Reading the interface of a small binder on Streptomyces chorismate mutase

The surface covered here is a stretch of helices on chorismate mutase from Streptomyces, with a short loop at one edge. It mixes greasy patches, made mostly of leucines, with polar and positively charged side chains, including several arginines. Chorismate mutase converts chorismate to prephenate on the way to phenylalanine and tyrosine. The structures and binding outcomes below all come from computation, not from experiments, and whether any of these designs really binds is unknown.

The target chain: MSERPASAHRAAAGEDPARHGARLHELDGDIIRLIQRRVREDRLLQDARRAAGAARTDLAGENAVLRRYQETLGPAGAQLALLLIGLTRHRDQAPGGRQEQPSHEP

The starting binder, a minibinder of 71 residues: SEARRAELEARYNFVFHYGFSVLASLDPGVSDERIRRVVDRHARRYLAENPDLDPEDIALAVTRAALAELQ

Predicted structure:
């Protein structure tokens, strides 16, 4: 009965911070890739809407996205969705994207 | 001039409508009066500070600030 004790012990304890940190690092990579894919898909959608003569802003569609994020992730989810929508529009060079052109550059 | 005033009003109206619509959709328990007050305040501030920024960018920023205040 002392079999699998270390393995089961670690699983039951769940206190290895380095292991949890490594998993979060991997998850952040996946999240970033999904965000990049979302940006591309959303831009294609906006281009298709523009070609079809739709209004520039799809407020009903954006509200649906915001509600979905809020229902799933709580109030912070709505904030996250607003940032994701902003990334699509034009924030392809967010402040971090200006790393090669500091404030000295006009 | 009348054209510039009309343009400023159009920018305000777009930003306000966006923010009000989103907040009313996300938080139906908050009174319309409170939403109007919060959105108006942030809209006026952001528009004054960013006279040449795209109104869609202002609308998103205003909405985030207004939502954070109500949360």
């Amino acid at each position: 009965m002392s079999e699998r004790p270390a393995s089961a012990h670690r699983a039951a304890a769940g206190e290895d911070p380095a292991r949890h940190g490594a998993r979060l690092h991997e998850l952040d990579g996946d999240i970033i890739r999904l965000i990049q894919r979302r940006v591309r898909e959303d831009r294609l959608l906006q281009d298709a809407r523009r070609a079809a003569g739709a209004a520039r802003t799809d407020l009903a569609g954006e509200n649906a996205v915001l509600r979905r994020y809020q229902e799933t992730l709580g109030p912070a989810g709505a904030q996250l969705a607003l940032l994701l929508i902003g990334l699509t529009r034009h924030r392809d060079q967010a402040p971090g994207g200006r790393q090669e052109q500091p404030s000295h550059e006009p | 001039s009348e054209a510039r005033r009309a343009e400023l009003e159009a920018r305000y109206n777009f930003v306000f409508h966006y923010g009000f619509s989103v907040l009313a959709s996300l938080d139906p328990g908050v009174s319309d009066e409170r939403i109007r007050r919060v959105v108006d305040r942030h809209a006026r501030r952001y528009l004054a500070e960013n006279p040449d920024l795209d109104p869609e960018d202002i609308a998103l920023a205003v909405t985030r600030a207004a939502l954070a205040e109500l949360q």

Two binder helices do most of the work in the starting model. On the first, Tyr18, Ser21, Val22, Ser25 and Leu26 face target residues from Thr57 to Gln70. On the third, Glu56, Asp57, Leu60, Thr63, Arg64 and Leu67 meet Arg56, Thr57 and the stretch from Ala78 to His90. Binder Gln71, in the loop that follows, reaches target Pro75. Each variant below is compared with the running best, which changes only when a variant is predicted to bind better.

Should Asp57Glu be avoided? Binder Asp57, on the third helix, hydrogen-bonds to target His90 and packs against it.

Result: No, the mutation is predicted to boost binding, and this variant becomes the running best. Glu57 keeps the hydrogen bond to His90, though the packing is no longer seen. The longer side chain may simply suit the distance better while preserving the acid.

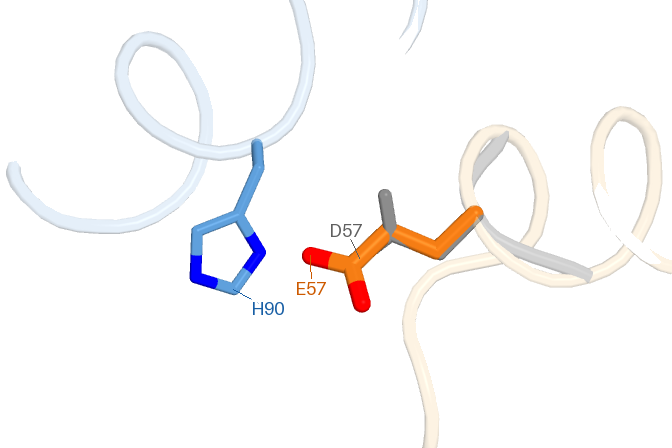
Asp57Glu beside target His90, with the old side chain in gray, the new one in orange and the target in blue; the old binder is laid onto the new pose. Throughout, dashed lines are the polar contacts of just the one model drawn; the text goes by what most predictions agree on, which may be fewer bonds.

Is the variant with Ser21Asn, Glu56Ala and Leu60Glu a better binder than the running best? Ser21 packs on target Leu59 and hydrogen-bonds to Asn63. Glu56 forms a salt bridge with Arg56 and a hydrogen bond to Thr57, and Leu60 packs on Ile85.

Result: No, it is predicted to be a much poorer binder, and the running best stays. The model settles on no reliable placement, so there are no new contacts to read. Losing a negative charge near arginines and placing one beside greasy Ile85 could both hurt, but the three mutations cannot be separated.

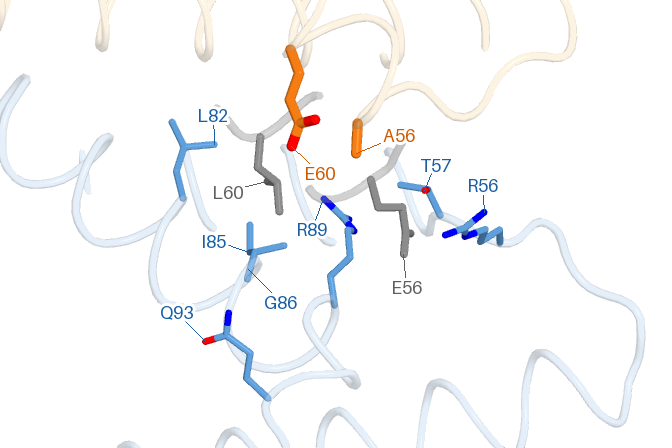
Glu56Ala and Leu60Glu, drawn with target Arg56, Thr57, Leu82, Ile85, Gly86, Arg89 and Gln93.

Evaluate the effect of Ser25Asn on the affinity of the binder for the target. Ser25, on the first helix, packs on target Asn63 and hydrogen-bonds to Arg67.

Result: No discernible effect on predicted affinity, so the mutation is not carried forward. Asn25 still packs on Asn63 and adds a hydrogen bond to its backbone, while the contact with Arg67 now comes from the binder's own backbone. One polar side chain seems to replace another at little cost or gain.

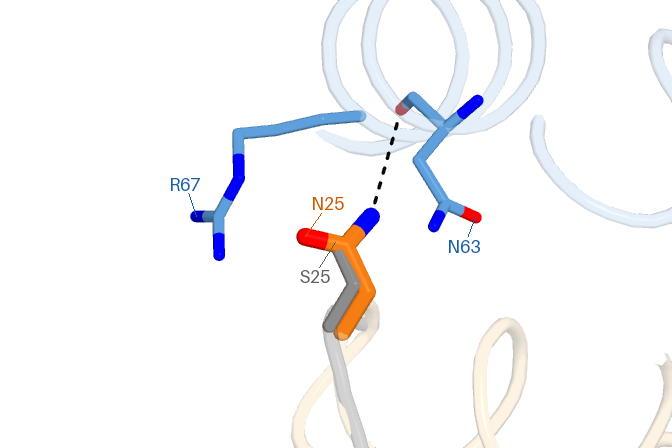
Ser25Asn, drawn with target Asn63 and Arg67.

Should Leu26Lys be avoided? Leu26 sits on the first helix, packing on target Leu66, Arg67 and Gln70, and its backbone hydrogen-bonds to Gln70.

Result: Yes, predicted binding drops sharply, and the running best is kept. The modelled complex has no dependable arrangement. A likely reason is that lysine brings a positive charge to a spot lined by a leucine and an arginine.

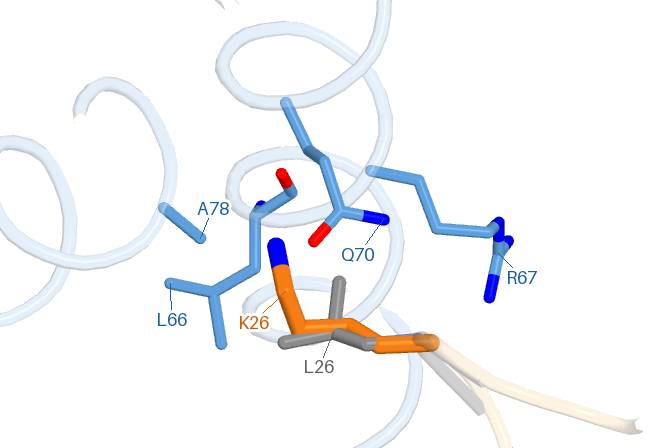
Leu26Lys, laid onto the earlier design's pose, with target Leu66, Arg67, Gln70 and Ala78.

Is the variant with Val22Asn, Leu26Asn and Asp54Gln a better binder than the running best? Val22 packs on target Leu66, and Leu26 makes the contacts just described. Asp54, in the loop before the third helix, forms a salt bridge with target Arg56.

Result: No, it is predicted to be a far poorer binder, and nothing is carried forward. Again the binder's placement is too uncertain to interpret. Two greasy side chains and one charge are lost together, which plausibly weakens the interface, but no single mutation can be blamed.

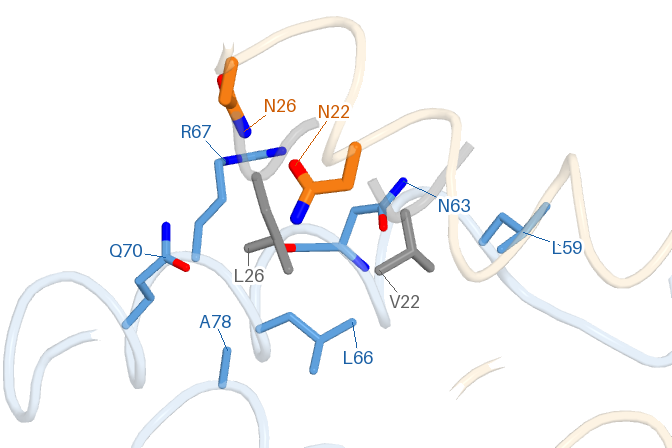
Leu26Asn and Val22Asn, laid onto the earlier design's pose, with target Leu59, Asn63, Leu66, Arg67, Gln70 and Ala78.

Evaluate the effect of Leu26Phe on the affinity of the binder for the target. This mutation keeps the position greasy but swaps leucine for a larger aromatic ring, where Leu26 packs on target Leu66, Arg67 and Gln70.

Result: Predicted affinity decreases greatly, and Leu26 stays in the running best. No trustworthy pose emerges. Since phenylalanine is also hydrophobic, greasiness alone is apparently not enough here; the ring may be too bulky for the space.

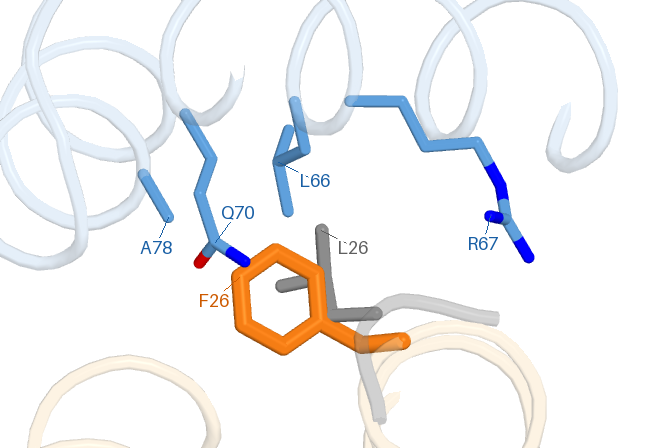
Leu26Phe, drawn with target Leu66, Arg67, Gln70 and Ala78.

Should Leu26His be avoided? The same leucine, with its packing on Leu66, Arg67 and Gln70 of the target, is now exchanged for a polar aromatic residue.

Result: Yes, predicted binding falls steeply, and the running best is unchanged. The model cannot place this binder with confidence either. Histidine differs from leucine in both polarity and shape, and either difference could explain the loss.

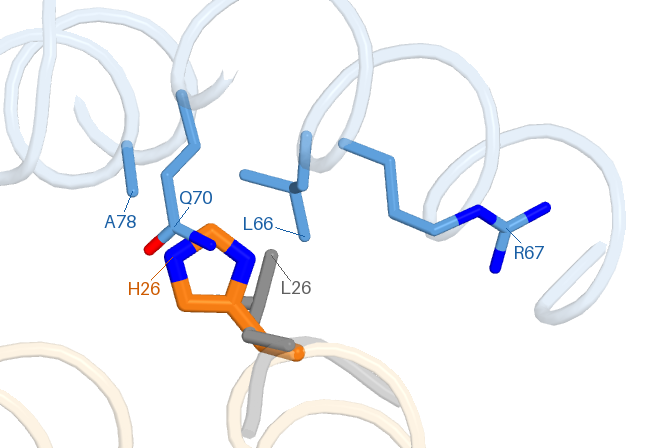
Leu26His, laid onto the earlier design's pose, with target Leu66, Arg67, Gln70 and Ala78.

Is the variant with Val22Gly, Ala68Gly and Gln71Lys a better binder than the running best? Val22 packs on target Leu66, Ala68 makes only slight contact with Gln79, and Gln71 packs on Pro75 and hydrogen-bonds to its backbone.

Result: No, it is predicted to be a much poorer binder, and the running best stands. Gly22 makes only faint contact with Asn63 and Leu66, Gly68 is as marginal as Ala68 was, and Lys71 holds no lasting contact. Lost side-chain packing probably contributes, and two new glycines may also loosen the helices, though the shares are unknown.

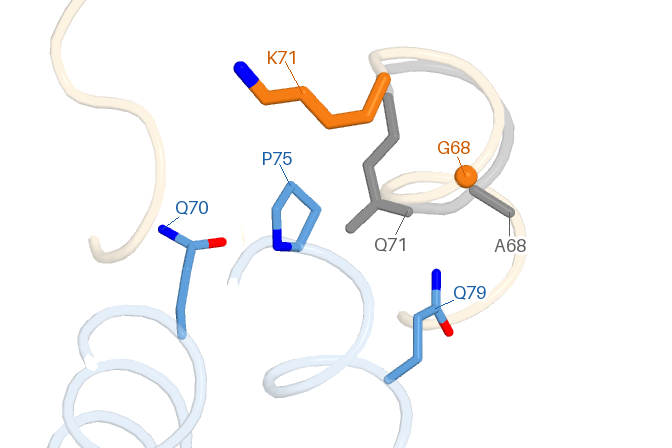
Gln71Lys and Ala68Gly, drawn with target Gln70, Pro75 and Gln79.

Evaluate the effect of Ser25Gln on the affinity of the binder for the target. Ser25 still packs on target Asn63 and hydrogen-bonds to Arg67 in the running best.

Result: Predicted affinity decreases, and the mutation is dropped. Gln25 hydrogen-bonds to the backbone of Asn63 and packs on both Asn63 and Arg67, but no hydrogen bond to Arg67 remains. Glutamine is longer than asparagine, so the extra length may be what this position tolerates poorly.

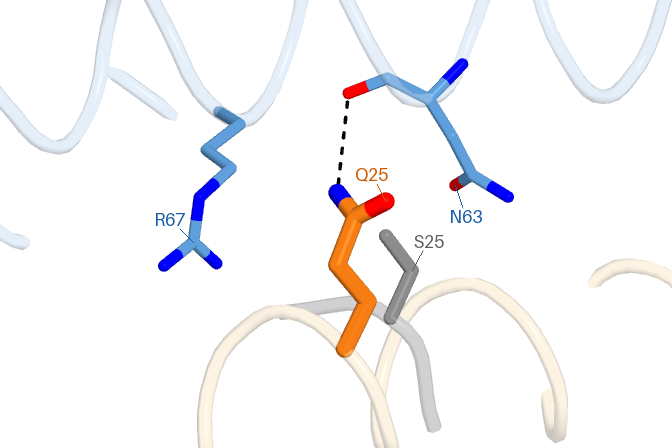
Ser25Gln, drawn with target Asn63 and Arg67.

Should Leu67Phe be avoided? Leu67 lies near the end of the third helix and packs on target Ala78 and Gln79.

Result: No, it is predicted to boost binding, and the variant becomes the running best, now carrying Glu57 and Phe67. Phe67 keeps both contacts and adds packing on Pro75. Binder Leu26 also gains contact with Ala78, while Gln71 loses its hydrogen bond to the Pro75 backbone. The larger greasy surface of phenylalanine probably outweighs that loss.

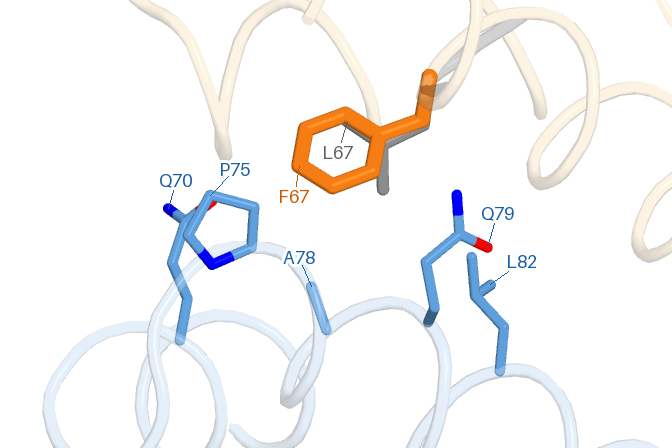
Leu67Phe, drawn with target Gln70, Pro75, Ala78, Gln79 and Leu82.

Is the Glu56Arg variant a better binder than the running best? Glu56, at the start of the third helix, forms salt bridges with target Arg56 and Arg89.

Result: No, it is predicted to be a far poorer binder, so Glu56 remains. Arg56 of the binder packs on those same two arginines, placing like charges close together. Repulsion in place of attraction is the likely reason.

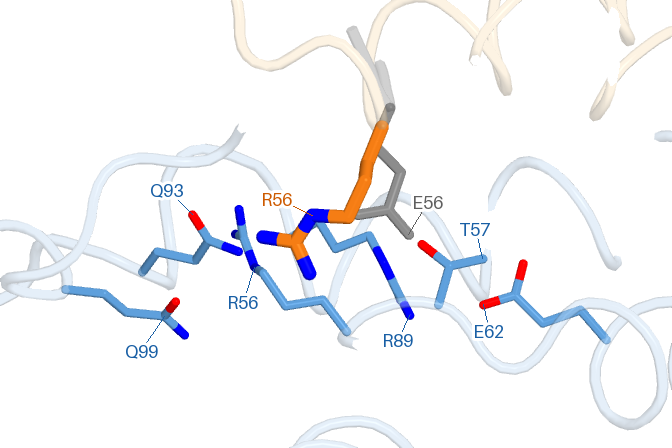
Glu56Arg, drawn with target Arg56, Thr57, Glu62, Arg89, Gln93 and Gln99.

Evaluate the effect of Leu60Pro on the affinity of the binder for the target. Leu60 is in the third helix and packs on target Ile85.

Result: Predicted affinity decreases, and the running best is unchanged. Pro60 packs on Ile85 and Gly86, and binder Glu57 gains packing on Arg89, so the contacts do not explain the loss. Proline generally fits poorly within a helix, which may be the hidden cost.

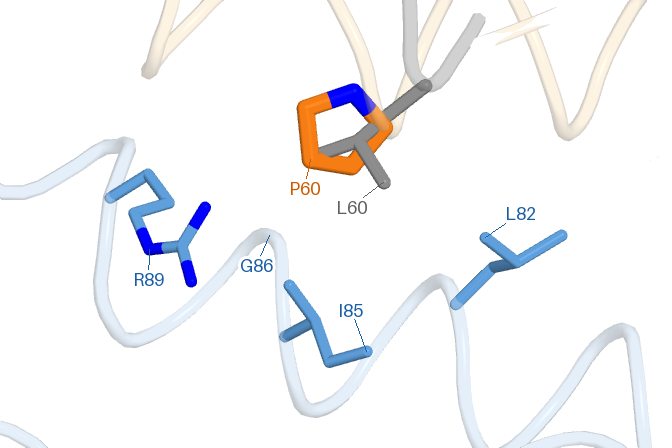
Leu60Pro, drawn with target Leu82, Ile85, Gly86 and Arg89.

Should the combination Val22Tyr, Phe67Leu and Ala68Met be avoided? Val22 packs on target Leu66, Phe67 on Pro75, Ala78 and Gln79, and Ala68 only grazes Gln79. The second mutation restores the starting residue.

Result: Yes, predicted binding drops heavily, and all three mutations are left behind. No reliable pose is available to show why. Tyrosine is much larger than valine and may crowd its site, but the combination does not isolate that effect.

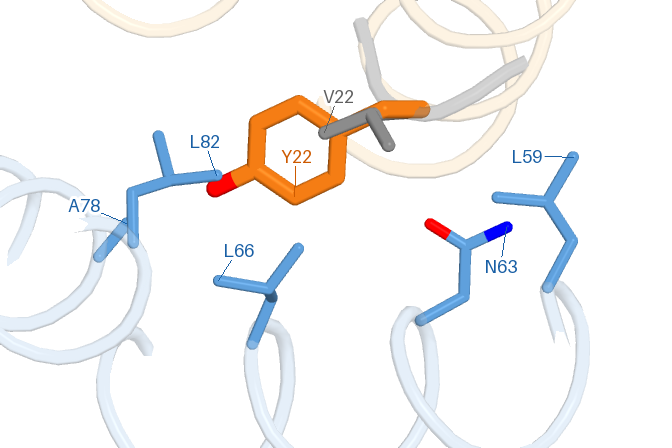
Val22Tyr, laid onto the earlier design's pose, with target Leu59, Asn63, Leu66, Ala78 and Leu82.

Is the Leu60Trp variant a better binder than the running best? The residue replaced is again Leu60, which packs on target Ile85.

Result: No, it is predicted to be a much poorer binder, and Leu60 stays. Trp60 packs on Ile85, Gly86 and Arg89, and Phe14 gains contact with Thr57. Yet Ser21 loses Leu59 and Asn63, and Ser25 loses its packing on Asn63. The bulky ring may push the first helix away from its partners.

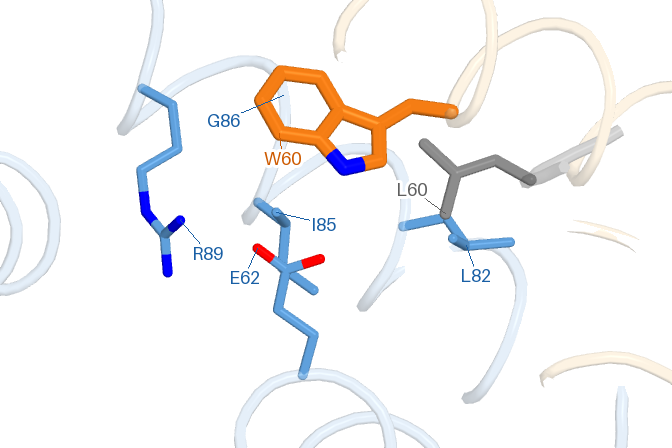
Leu60Trp, drawn with target Glu62, Leu82, Ile85, Gly86 and Arg89.

Evaluate the effect of Ala10Arg, Ser25Asn and Thr63Ser together on the affinity of the binder for the target. Ala10 has no steady target contact, Ser25 packs on Asn63 and hydrogen-bonds to Arg67, and Thr63 packs on Leu82.

Result: Predicted affinity increases, and all three mutations enter the running best. Arg10 still touches nothing steadily, and Ser63 keeps the Leu82 contact. Asn25 packs on Asn63, hydrogen-bonds to its backbone, and uses its own backbone to reach Arg67. Binder Phe14 gains Thr57, while Leu26 loses Arg67. Ser25Asn alone was neutral in an earlier background, so the source of the gain is unresolved.

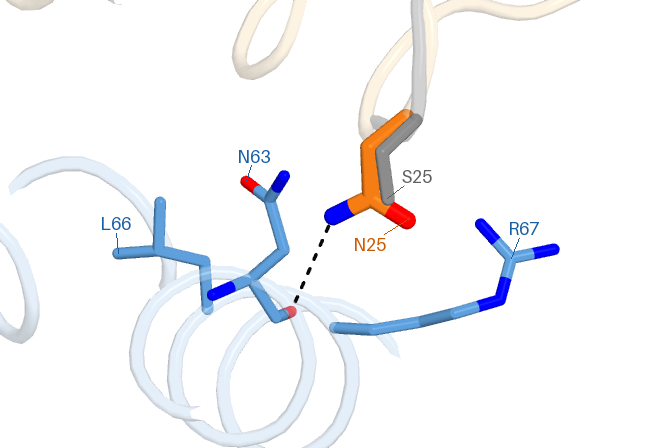
Ser25Asn, drawn with target Asn63, Leu66 and Arg67.

Should Pro55Ala be avoided? Pro55 opens the third helix and has no steady contact with the target.

Result: Not necessarily; it is predicted to be neutral, and the running best keeps Pro55. Ala55 also touches nothing steadily. The backbone hydrogen bond from Asn25 to target Arg67 disappears, with no visible net effect. A small change away from the contacts would be expected to matter little.

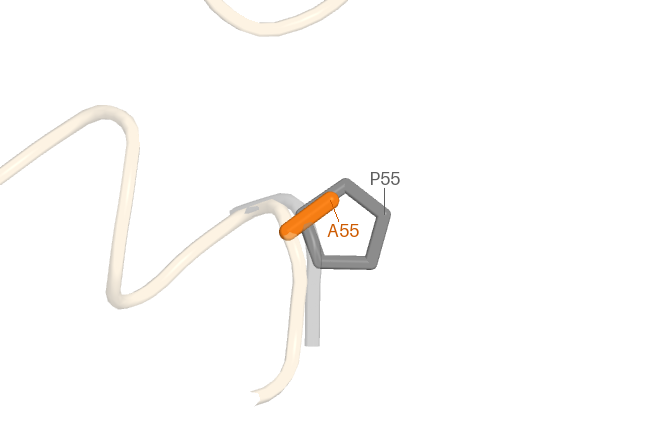
Pro55Ala, where no target residue is close enough to be drawn.

Is the variant with Asn25Tyr, Glu56Gln and Glu57Leu a better binder than the running best? Asn25 packs on target Asn63 and hydrogen-bonds to its backbone, with a backbone hydrogen bond to Arg67. Glu56 hydrogen-bonds to Thr57 and forms a salt bridge with Arg89, and Glu57 packs on and hydrogen-bonds to His90.

Result: No, it is predicted to be a far poorer binder, and none of it is kept. Tyr25 packs on Asn63 and Arg67 and keeps the backbone bond, but loses the one to Asn63. Gln56 retains only Thr57, and Leu57 packs on Arg89 and His90 without a hydrogen bond. Losing two acids near Arg89 is a plausible cause, though the mutations are not separated.

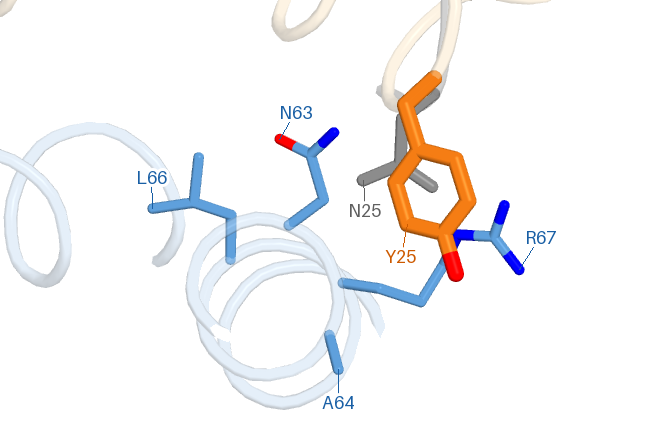
Asn25Tyr, drawn with target Asn63, Ala64, Leu66 and Arg67.

Evaluate the effect of Asp27Glu on the affinity of the binder for the target. Asp27 lies in the loop after the first helix, without a steady target contact.

Result: No discernible effect on predicted affinity, and Asp27 is retained. Glu27 makes no steady contact either, and Phe14 loses its packing on Thr57. Keeping the same charge at a position off the interface plausibly explains the small effect.

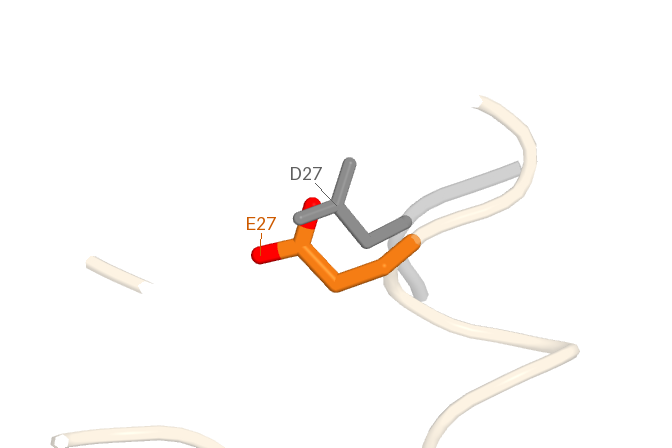
Asp27Glu, where no target residue is close enough to be drawn.

The overall best is therefore the variant that brought in Ala10Arg, Ser25Asn and Thr63Ser on top of Asp57Glu and Leu67Phe. It is predicted to bind far better than the starting design.

The final binder: SEARRAELERRYNFVFHYGFSVLANLDPGVSDERIRRVVDRHARRYLAENPDLDPEEIALAVSRAAFAELQ

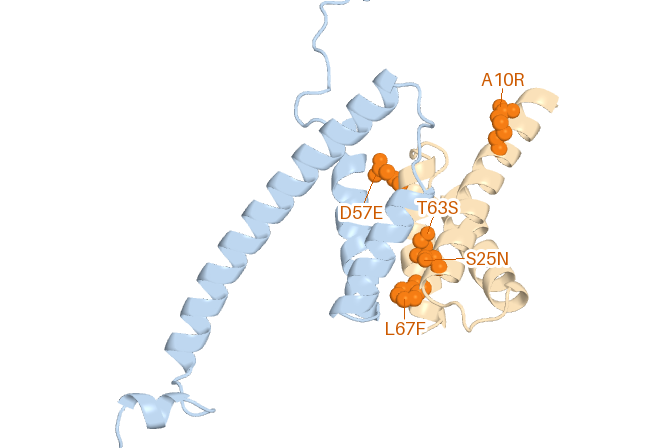
The whole final complex, with the target in pale blue, the binder in pale orange and the side chains that differ from the start as orange spheres.

What does this target want from a binder? On the first helix, the predictions favor leucine at position 26, against target Leu66, Gln70 and Ala78. Lysine, phenylalanine and histidine each fail there alone, so both greasiness and shape appear to matter. Valine at 22 looks worth keeping against Leu66, but its replacements were only tried in company. At 25, a short polar side chain suits Asn63 and Arg67: serine and asparagine are close to equal alone, while glutamine is worse.

On the third helix, the predictions favor an acid at 56, facing Arg56, Thr57 and Arg89 of the target; a positive charge there should be avoided. Glutamate is preferred over aspartate at 57, beside His90. Leucine is the best choice tried at 60, against Ile85, where proline and tryptophan both cost predicted binding despite touching more of the target. Extra contact is therefore no guarantee of a better binder. At 67 a large greasy ring pays off, covering Pro75, Ala78 and Gln79.

Positions 55 and 27, which lack steady contacts, tolerate the mild changes tried and offer little to gain from them. The benefit of Arg10 and Ser63 remains tied to the combination in which they arrived.